Q: What surface does this antibody Fv cover on its target, a DUF302 domain-containing protein from Streptomyces?

A: It covers one face of a helix, the charged stretch that follows it, and neighbouring strands with their connecting loop. The structures and binding effects here are all model predictions, so experiments might show something different.

Q: Here is the target: MIMAAPVTVSLPVFIRVGDGAEVQAGTITADSATGMQLGQVDLLRAVADEIQRLIADRPADEGQSG

And here is the starting Fv: VH: EVQLVQSGAEVKKPGASVKVSCKASGYTFTKSLMHWVRQAPGQGLEWMGRIDPKSGKTNYAQKFQGRVTMTRDTSISTAYMELSRLRSDDTAVYYCARKNLKYWGQGTLVTVSS VL: QSVLTQPPSVSEAPRQRVTISCSGSSSKLELMLVHWYQQLPGKAPKLLIYYNDERPAGVSDRFSGSKSGTSASLAISGLQSEDEADYYCAAVDIFEKQWVFGGGTKLTVL

The predicted pose of the binder on its target:
Amino acid sequence: MIMAAPVTVSLPVFIRVGDGAEVQAGTITADSATGMQLGQVDLLRAVADEIQRLIADRPADEGQSG
Amino acid sequence: EVQLVQSGAEVKKPGASVKVSCKASGYTFTKSLMHWVRQAPGQGLEWMGRIDPKSGKTNYAQKFQGRVTMTRDTSISTAYMELSRLRSDDTAVYYCARKNLKYWGQGTLVTVSS
Amino acid sequence: QSVLTQPPSVSEAPRQRVTISCSGSSSKLELMLVHWYQQLPGKAPKLLIYYNDERPAGVSDRFSGSKSGTSASLAISGLQSEDEADYYCAAVDIFEKQWVFGGGTKLTVL
Repeated sequence: MIMAAPVTVSLPVFIRVGDGAEVQAGTITADSATGMQLGQVDLLRAVADEIQRLIADRPADEGQSG
Repeated sequence: EVQLVQSGAEVKKPGASVKVSCKASGYTFTKSLMHWVRQAPGQGLEWMGRIDPKSGKTNYAQKFQGRVTMTRDTSISTAYMELSRLRSDDTAVYYCARKNLKYWGQGTLVTVSS
Repeated sequence: QSVLTQPPSVSEAPRQRVTISCSGSSSKLELMLVHWYQQLPGKAPKLLIYYNDERPAGVSDRFSGSKSGTSASLAISGLQSEDEADYYCAAVDIFEKQWVFGGGTKLTVL
């Protein structure tokens, strides 16, 4: 009898800008290589979306053309 | 000319809910996130969460997850914050704010007492 | 979750310079943009500094911000009695989509 269980892997993702410290951006948990890649896509899109929202809501004067 | 005008003060009993409104004017309501921040008497500022008025998507502070609901009505440019299962330590001034917390409403005092 | 630490109070004489610190509990602050708010008694907070060191129109150049590593500072020069207020730092964790305020600093002008 062969008992197979999916191996769940949980890997932290770090980002470094230039010579700065590595900053943990999140953790991806998956039980397959495809799942790990999908987790990377989700993390990158979420961060990009948040940065874009911050830029759009930058506290500049309302009178500036944009 | 940007204005955020909040609903009036409320007195509630423990266990009740409160819903505070924030009517926006002077900008395109759906193009700016709306945040909610509270301040208990003599205490600091505490971020509660935000809503994207275009999509209705929310992000809540962990402390309030499960008790807070943020909504909006785009037809009247109004955001709402509802806090349920009130307790005495929810007594605070509640603010709406936008543009990465540049513009603030006047605040709404919510008093929770038995 | 991230924590921003400020001294509970600072004081300094009129016309002098004071700094208020804001330190993060983790290296995440290095990638976060810090904002500073002034709150006068009974008033809503007022934005003084955004994105570490930028000053919105209408804010005096006596207020300046800086950030180095995991620490940020608000400096107020030429202190006036009208500067007596509570001051808060704030930042956003772009990964967890969480805003956090420091505990606040009460400034007294002696």

Residues are numbered sequentially along each chain, and those without a VH or VL label belong to the target. Each variant is built on the best design so far, the reference, and compared with it. Tell me if VH K102→F with VL Y51→G, E54→A and K97→R compromises binding.

A: Yes, predicted binding is compromised. In the reference, VH K102 touches P59 and A60 and forms a salt bridge with D61. VL Y51 hydrogen-bonds to the L54 backbone and lies against R58, VL E54 pairs with R58, and VL K97 touches E50. The variant cannot be placed confidently, so its contacts are unknown and no single edit takes the blame.

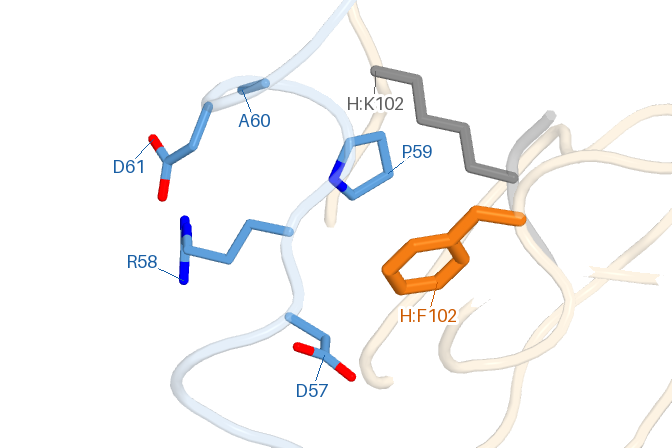
VH K102→F near P59, A60 and D61, with the old side chain gray, the new one orange and target residues blue. Here and below, any dashes link polar atoms that lie close in one sampled model; the description keeps to bonds found in a majority of the models.

Q: Were the binder to carry VH L33→D, how would it fare?

A: It is predicted to bind better, and becomes the reference. The leucine in CDR-H1 offers only a backbone hydrogen bond to D57. Aspartate keeps that and adds a salt bridge to R53, which probably outweighs sitting near the like charge of D57. VL K97 also gains contact with A46.

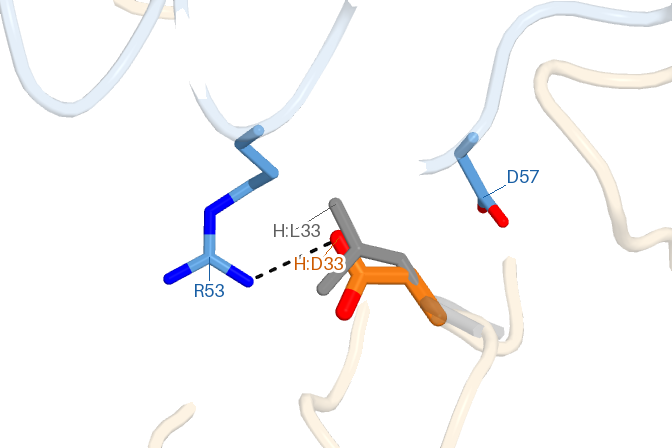
VH L33→D with R53 and D57.

Q: What verdict would you give VL I94→N?

A: Very unfavourable; predicted binding drops sharply. This CDR-L3 isoleucine rests against E50 and I51 on the helix, and with asparagine no reliable binding arrangement emerges. A polar amide is probably a poor substitute for a hydrocarbon covering I51.

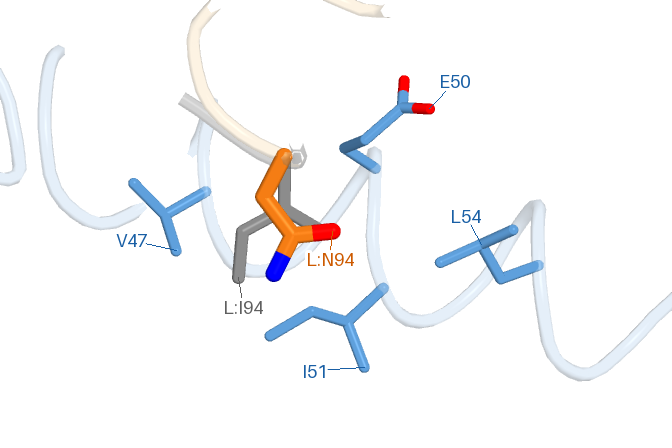
VL I94→N with V47, E50, I51 and L54.

Q: Is binding impaired by VH K99→I?

A: Yes, the prediction is that it is. The CDR-H3 lysine lies along R58, P59 and E62, forming a salt bridge with E62. Isoleucine touches D57, P59 and E62 but cannot pair charges, and VH S32 and D33 lose their hydrogen bonds to D57. This polar patch seems to suit a side chain that can make polar bonds.

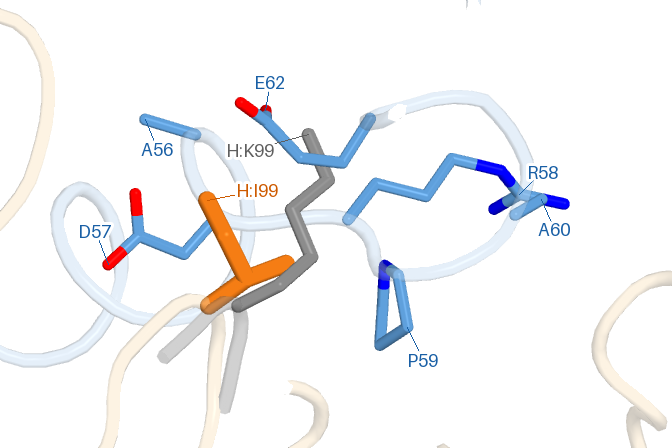
VH K99→I with D57, R58, P59 and E62.

Q: Tell me if VH D52→E with VL L31→Y, L33→N and V92→S weakens binding.

A: It doesn't; predicted binding strengthens, and all four edits carry forward. VH E52 keeps the salt bridge to R53 and now also lies against it. In CDR-L1, VL Y31 keeps the leucine's contacts with V17 and V23, reaches A21, and hydrogen-bonds to the backbones of V17 and A21. VL S92 touches L54 as valine does, VL W99 joins it there, and VL 33 has no steady contact in either form. The tyrosine and glutamate are plausible contributors, but neither is isolated.

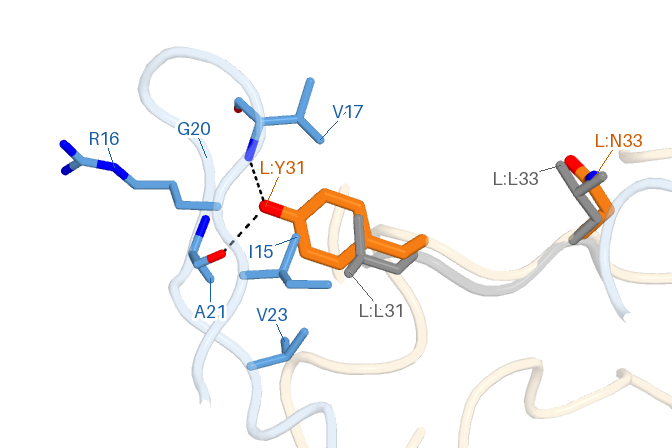
VL L31→Y and L33→N with V17, A21 and V23.

Q: How would a binder carrying VH Y27→I and VL S27→H fare?

A: Likely on par with the reference in predicted binding, so neither edit is kept. The old residues only graze the target. VH I27 now meets E62 and VL H27 meets A21, while VL E30 loses G20. These peripheral contacts seem to add little overall.

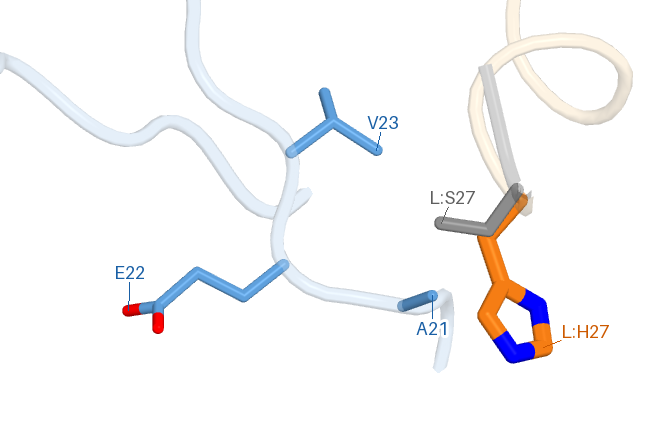
VL S27→H with A21, E22 and V23.

Q: What is your verdict on VL S92→I with F95→P?

A: Strongly unfavourable; computed binding falls a long way. VL F95 spans V23, A25 and V47, linking strand and helix, whereas proline reaches only A25. VL I92 still touches L54, but VL E30 loses its backbone bond to A21. The missing ring is a plausible cause, though this pair cannot separate the edits.

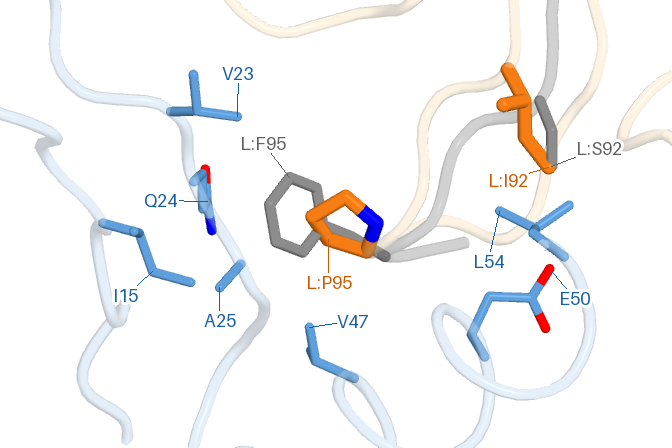
VL F95→P and S92→I with V23, A25, V47 and L54.

Q: Do VH S32→M and VL K97→L impair binding?

A: Yes, they are predicted to. Methionine touches D57 but gives up the serine's hydrogen bond to it. Leucine keeps the lysine's contact with E50, loses A46, and removes a positive charge beside an acid. Both put hydrophobic groups next to carboxylates, so either could be responsible.

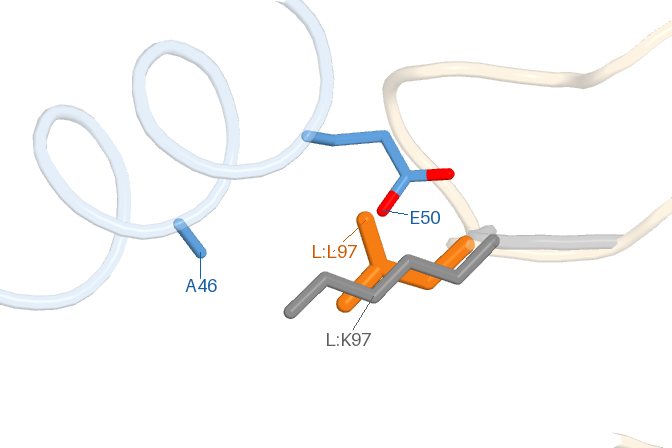
VL K97→L with A46 and E50.

Q: Tell me if VL F95→A compromises binding.

A: Yes, severely, according to the prediction. Alanine touches Q24 and A25 but loses V23 and V47. The whole binder shifts, rearranging the hydrogen bonds of CDR-H3. As a lone edit, this supports the idea that the phenyl ring anchors the binder on that hydrophobic patch.

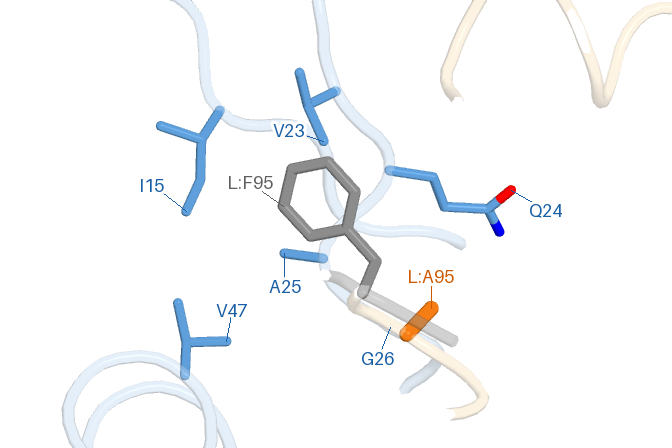
VL F95→A with V23, Q24, A25 and V47.

Q: Were the binder to carry VH K102→D, how would it compare?

A: Its predicted binding is worse than the reference's. Both side chains touch P59, but with aspartate the VH S32 bond to D57 disappears, as do the contacts of VH K99 with R58 and VL W99 with L54. An acid may be unwelcome near D61 and E62, although no direct repulsion shows up.

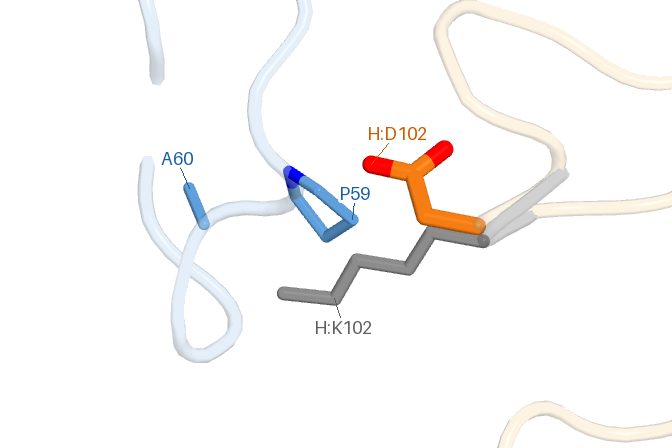
VH K102→D with P59 and A60.

Q: What verdict does VL E54→Q get?

A: Neutral; predicted binding is about flat, and the reference stands. The CDR-L2 glutamate forms a salt bridge with R58, while glutamine makes no lasting contact. That bridge appears dispensable, perhaps because water competes well for exposed charges.

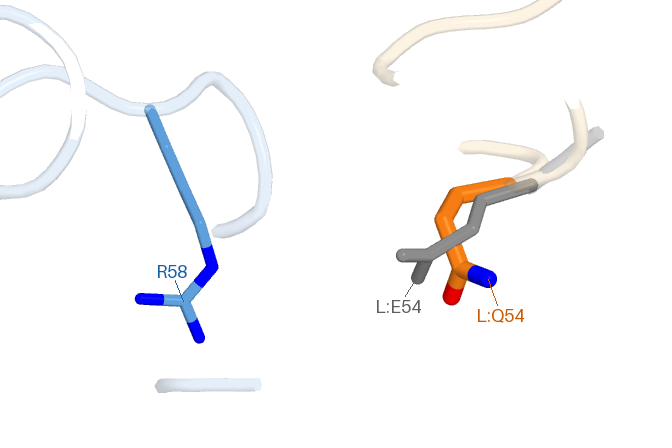
VL E54→Q with R58.

Q: Is binding impaired by VL S92→E?

A: Yes, modelled binding is impaired. Serine and glutamate both touch L54, so the contacts don't explain it. One possibility is that a negative charge sits badly beside this leucine and the nearby E50.

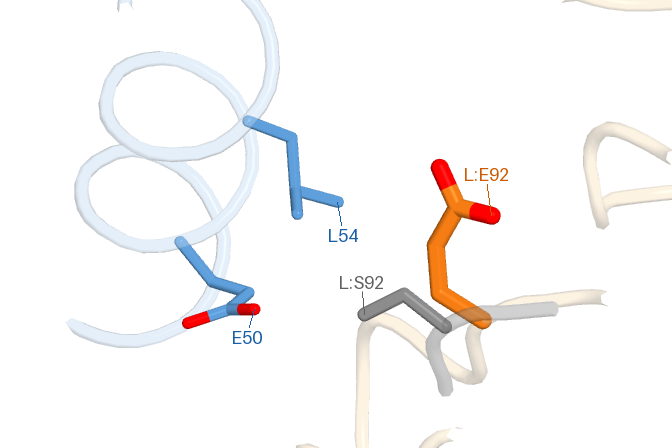
VL S92→E with E50 and L54.

Q: Tell me if VL Y50→W costs any binding.

A: It does, in the prediction. This framework tyrosine lies against P59 and A60, and tryptophan retains only P59. VL Y51 also loses P59, and VH K99 loses E62. The larger ring may disturb the fit around the proline.

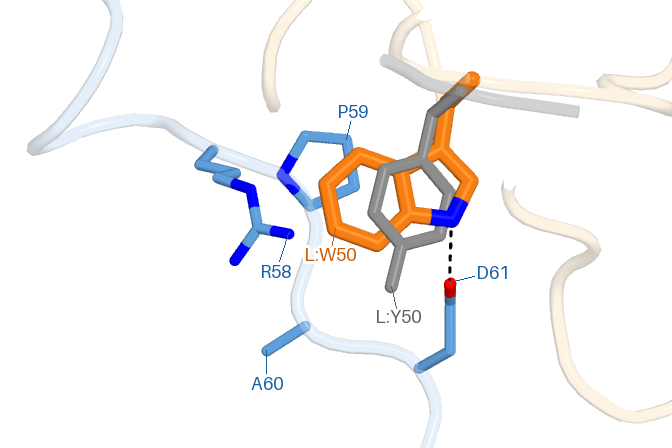
VL Y50→W with R58, P59 and A60.

Q: With VH K99→N and VL M32→F, how would the binder fare?

A: Better than the reference in predicted binding, so both edits are adopted. Where lysine lies along D57, R58, P59 and E62, asparagine hydrogen-bonds to the D57 side chain and the backbones of D57 and R58. VH D33 settles against R53, and VL K28 gains a bond to the Q24 backbone. VL 32 makes no steady contact before or after, so the asparagine is the more obvious explanation, though an indirect effect of the phenylalanine remains possible.

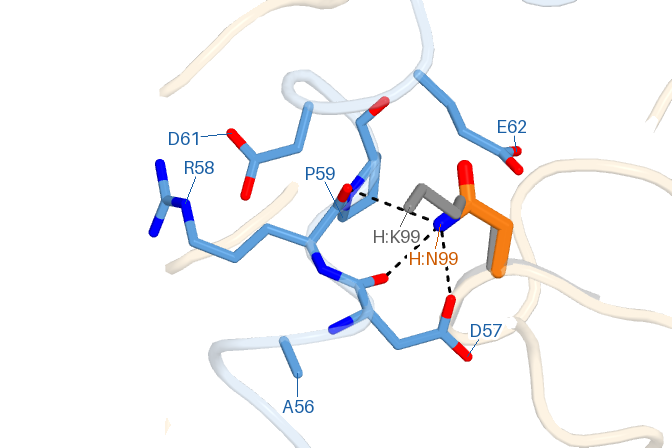
VH K99→N with D57, R58, P59 and E62.

Q: What verdict would you give VH N99→F?

A: Unfavourable; predicted binding goes down. Phenylalanine touches E62 but forfeits the asparagine's hydrogen bonds. New bonds to E62 from VH K102 and Y103 apparently fail to compensate. As with isoleucine, a nonpolar side chain seems ill suited here.

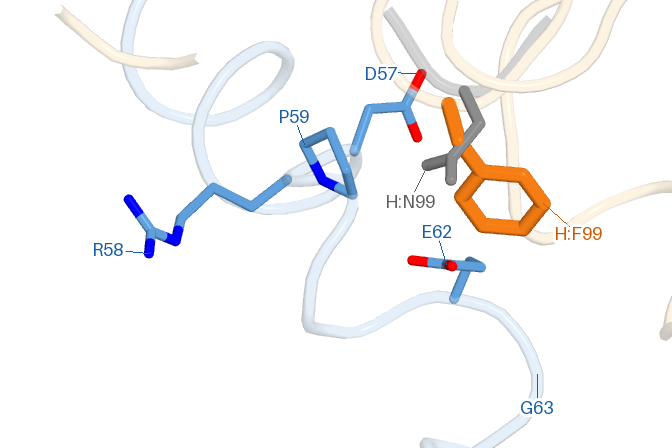
VH N99→F with D57, R58 and E62.

Q: Is binding impaired by VH D33→Q with VL Y31→S, Y51→D and S92→G?

A: Yes, the predicted loss is large. VH Q33 keeps the backbone bond to D57 but loses R53. VL S31 has none of the tyrosine's hold on V17, A21 and V23. VL D51 trades a bond to the L54 backbone and ring contact with R58 for a salt bridge to R58, and VL G92 hardly reaches L54. With so much removed together, the loss cannot be apportioned.

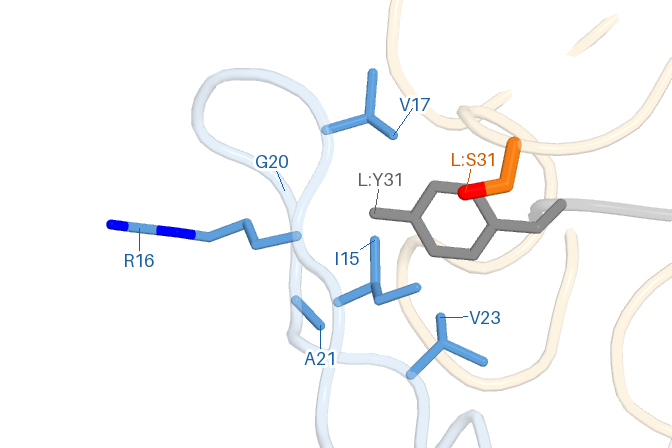
VL Y31→S with V17, A21 and V23.

Q: Tell me if VH E52→D and N99→K with VL E30→G and S92→H compromise binding.

A: Yes, computed binding is weaker. VH D52 no longer holds R53, and VH K99 returns to lying along D57 to E62 without the asparagine's hydrogen bonds. VL G30 loses the glutamate's contacts with G20 and A21. VL H92 keeps L54 and adds a hydrogen bond to E50, but the combined losses appear to outweigh that.

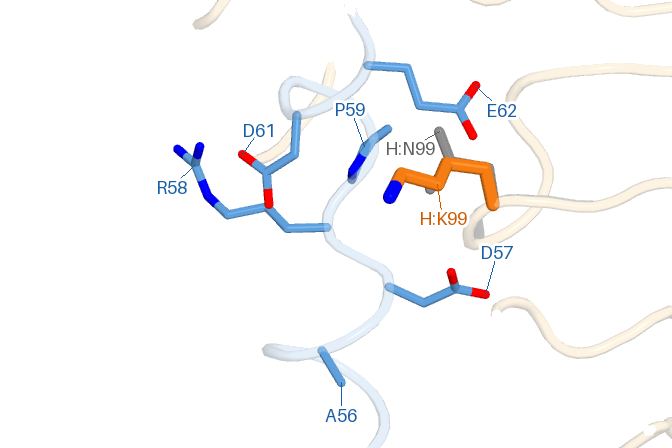
VH N99→K with D57, R58, P59 and E62.

Q: Which design is best overall?

A: The one carrying VH L33→D, D52→E and K99→N with VL L31→Y, M32→F, L33→N and V92→S. It is predicted to bind far better than the start, with a confidently modelled interface.

Its sequence is: VH: EVQLVQSGAEVKKPGASVKVSCKASGYTFTKSDMHWVRQAPGQGLEWMGRIEPKSGKTNYAQKFQGRVTMTRDTSISTAYMELSRLRSDDTAVYYCARNNLKYWGQGTLVTVSS VL: QSVLTQPPSVSEAPRQRVTISCSGSSSKLEYFNVHWYQQLPGKAPKLLIYYNDERPAGVSDRFSGSKSGTSASLAISGLQSEDEADYYCAASDIFEKQWVFGGGTKLTVL

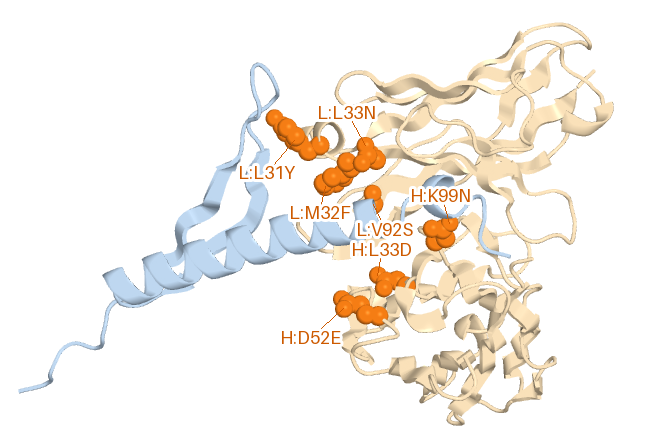
The whole final complex, with the target pale blue, the binder pale orange and side chains that differ from the start as orange spheres.

Q: So what does this target want from a binder?

A: The predictions favour hydrophobic cover where strand meets helix, with VL F95 over V23, A25 and V47, and VL I94 against I51. Shrinking the first or making the second polar brings large predicted losses. Further along the helix they favour acids facing R53, at VH 33 and probably VH 52, and small hydrogen-bonding side chains around D57, such as VH S32 and N99. VL Y31 appears to suit the V17 to V23 region, offering both a ring and bonds to the backbone. Support for VH 32, VH 52, VL 31 and the asparagine comes partly or wholly from combined edits.

Around P59, the predictions prefer tyrosine to tryptophan at VL 50 and lysine to aspartate at VH 102. They also argue against nonpolar side chains at VH 99 and an acid at VL 92, where serine serves in the best design. Charge pairs are not equally valuable: adding one to R53 improves predicted binding, while removing the one between VL E54 and R58 changes little.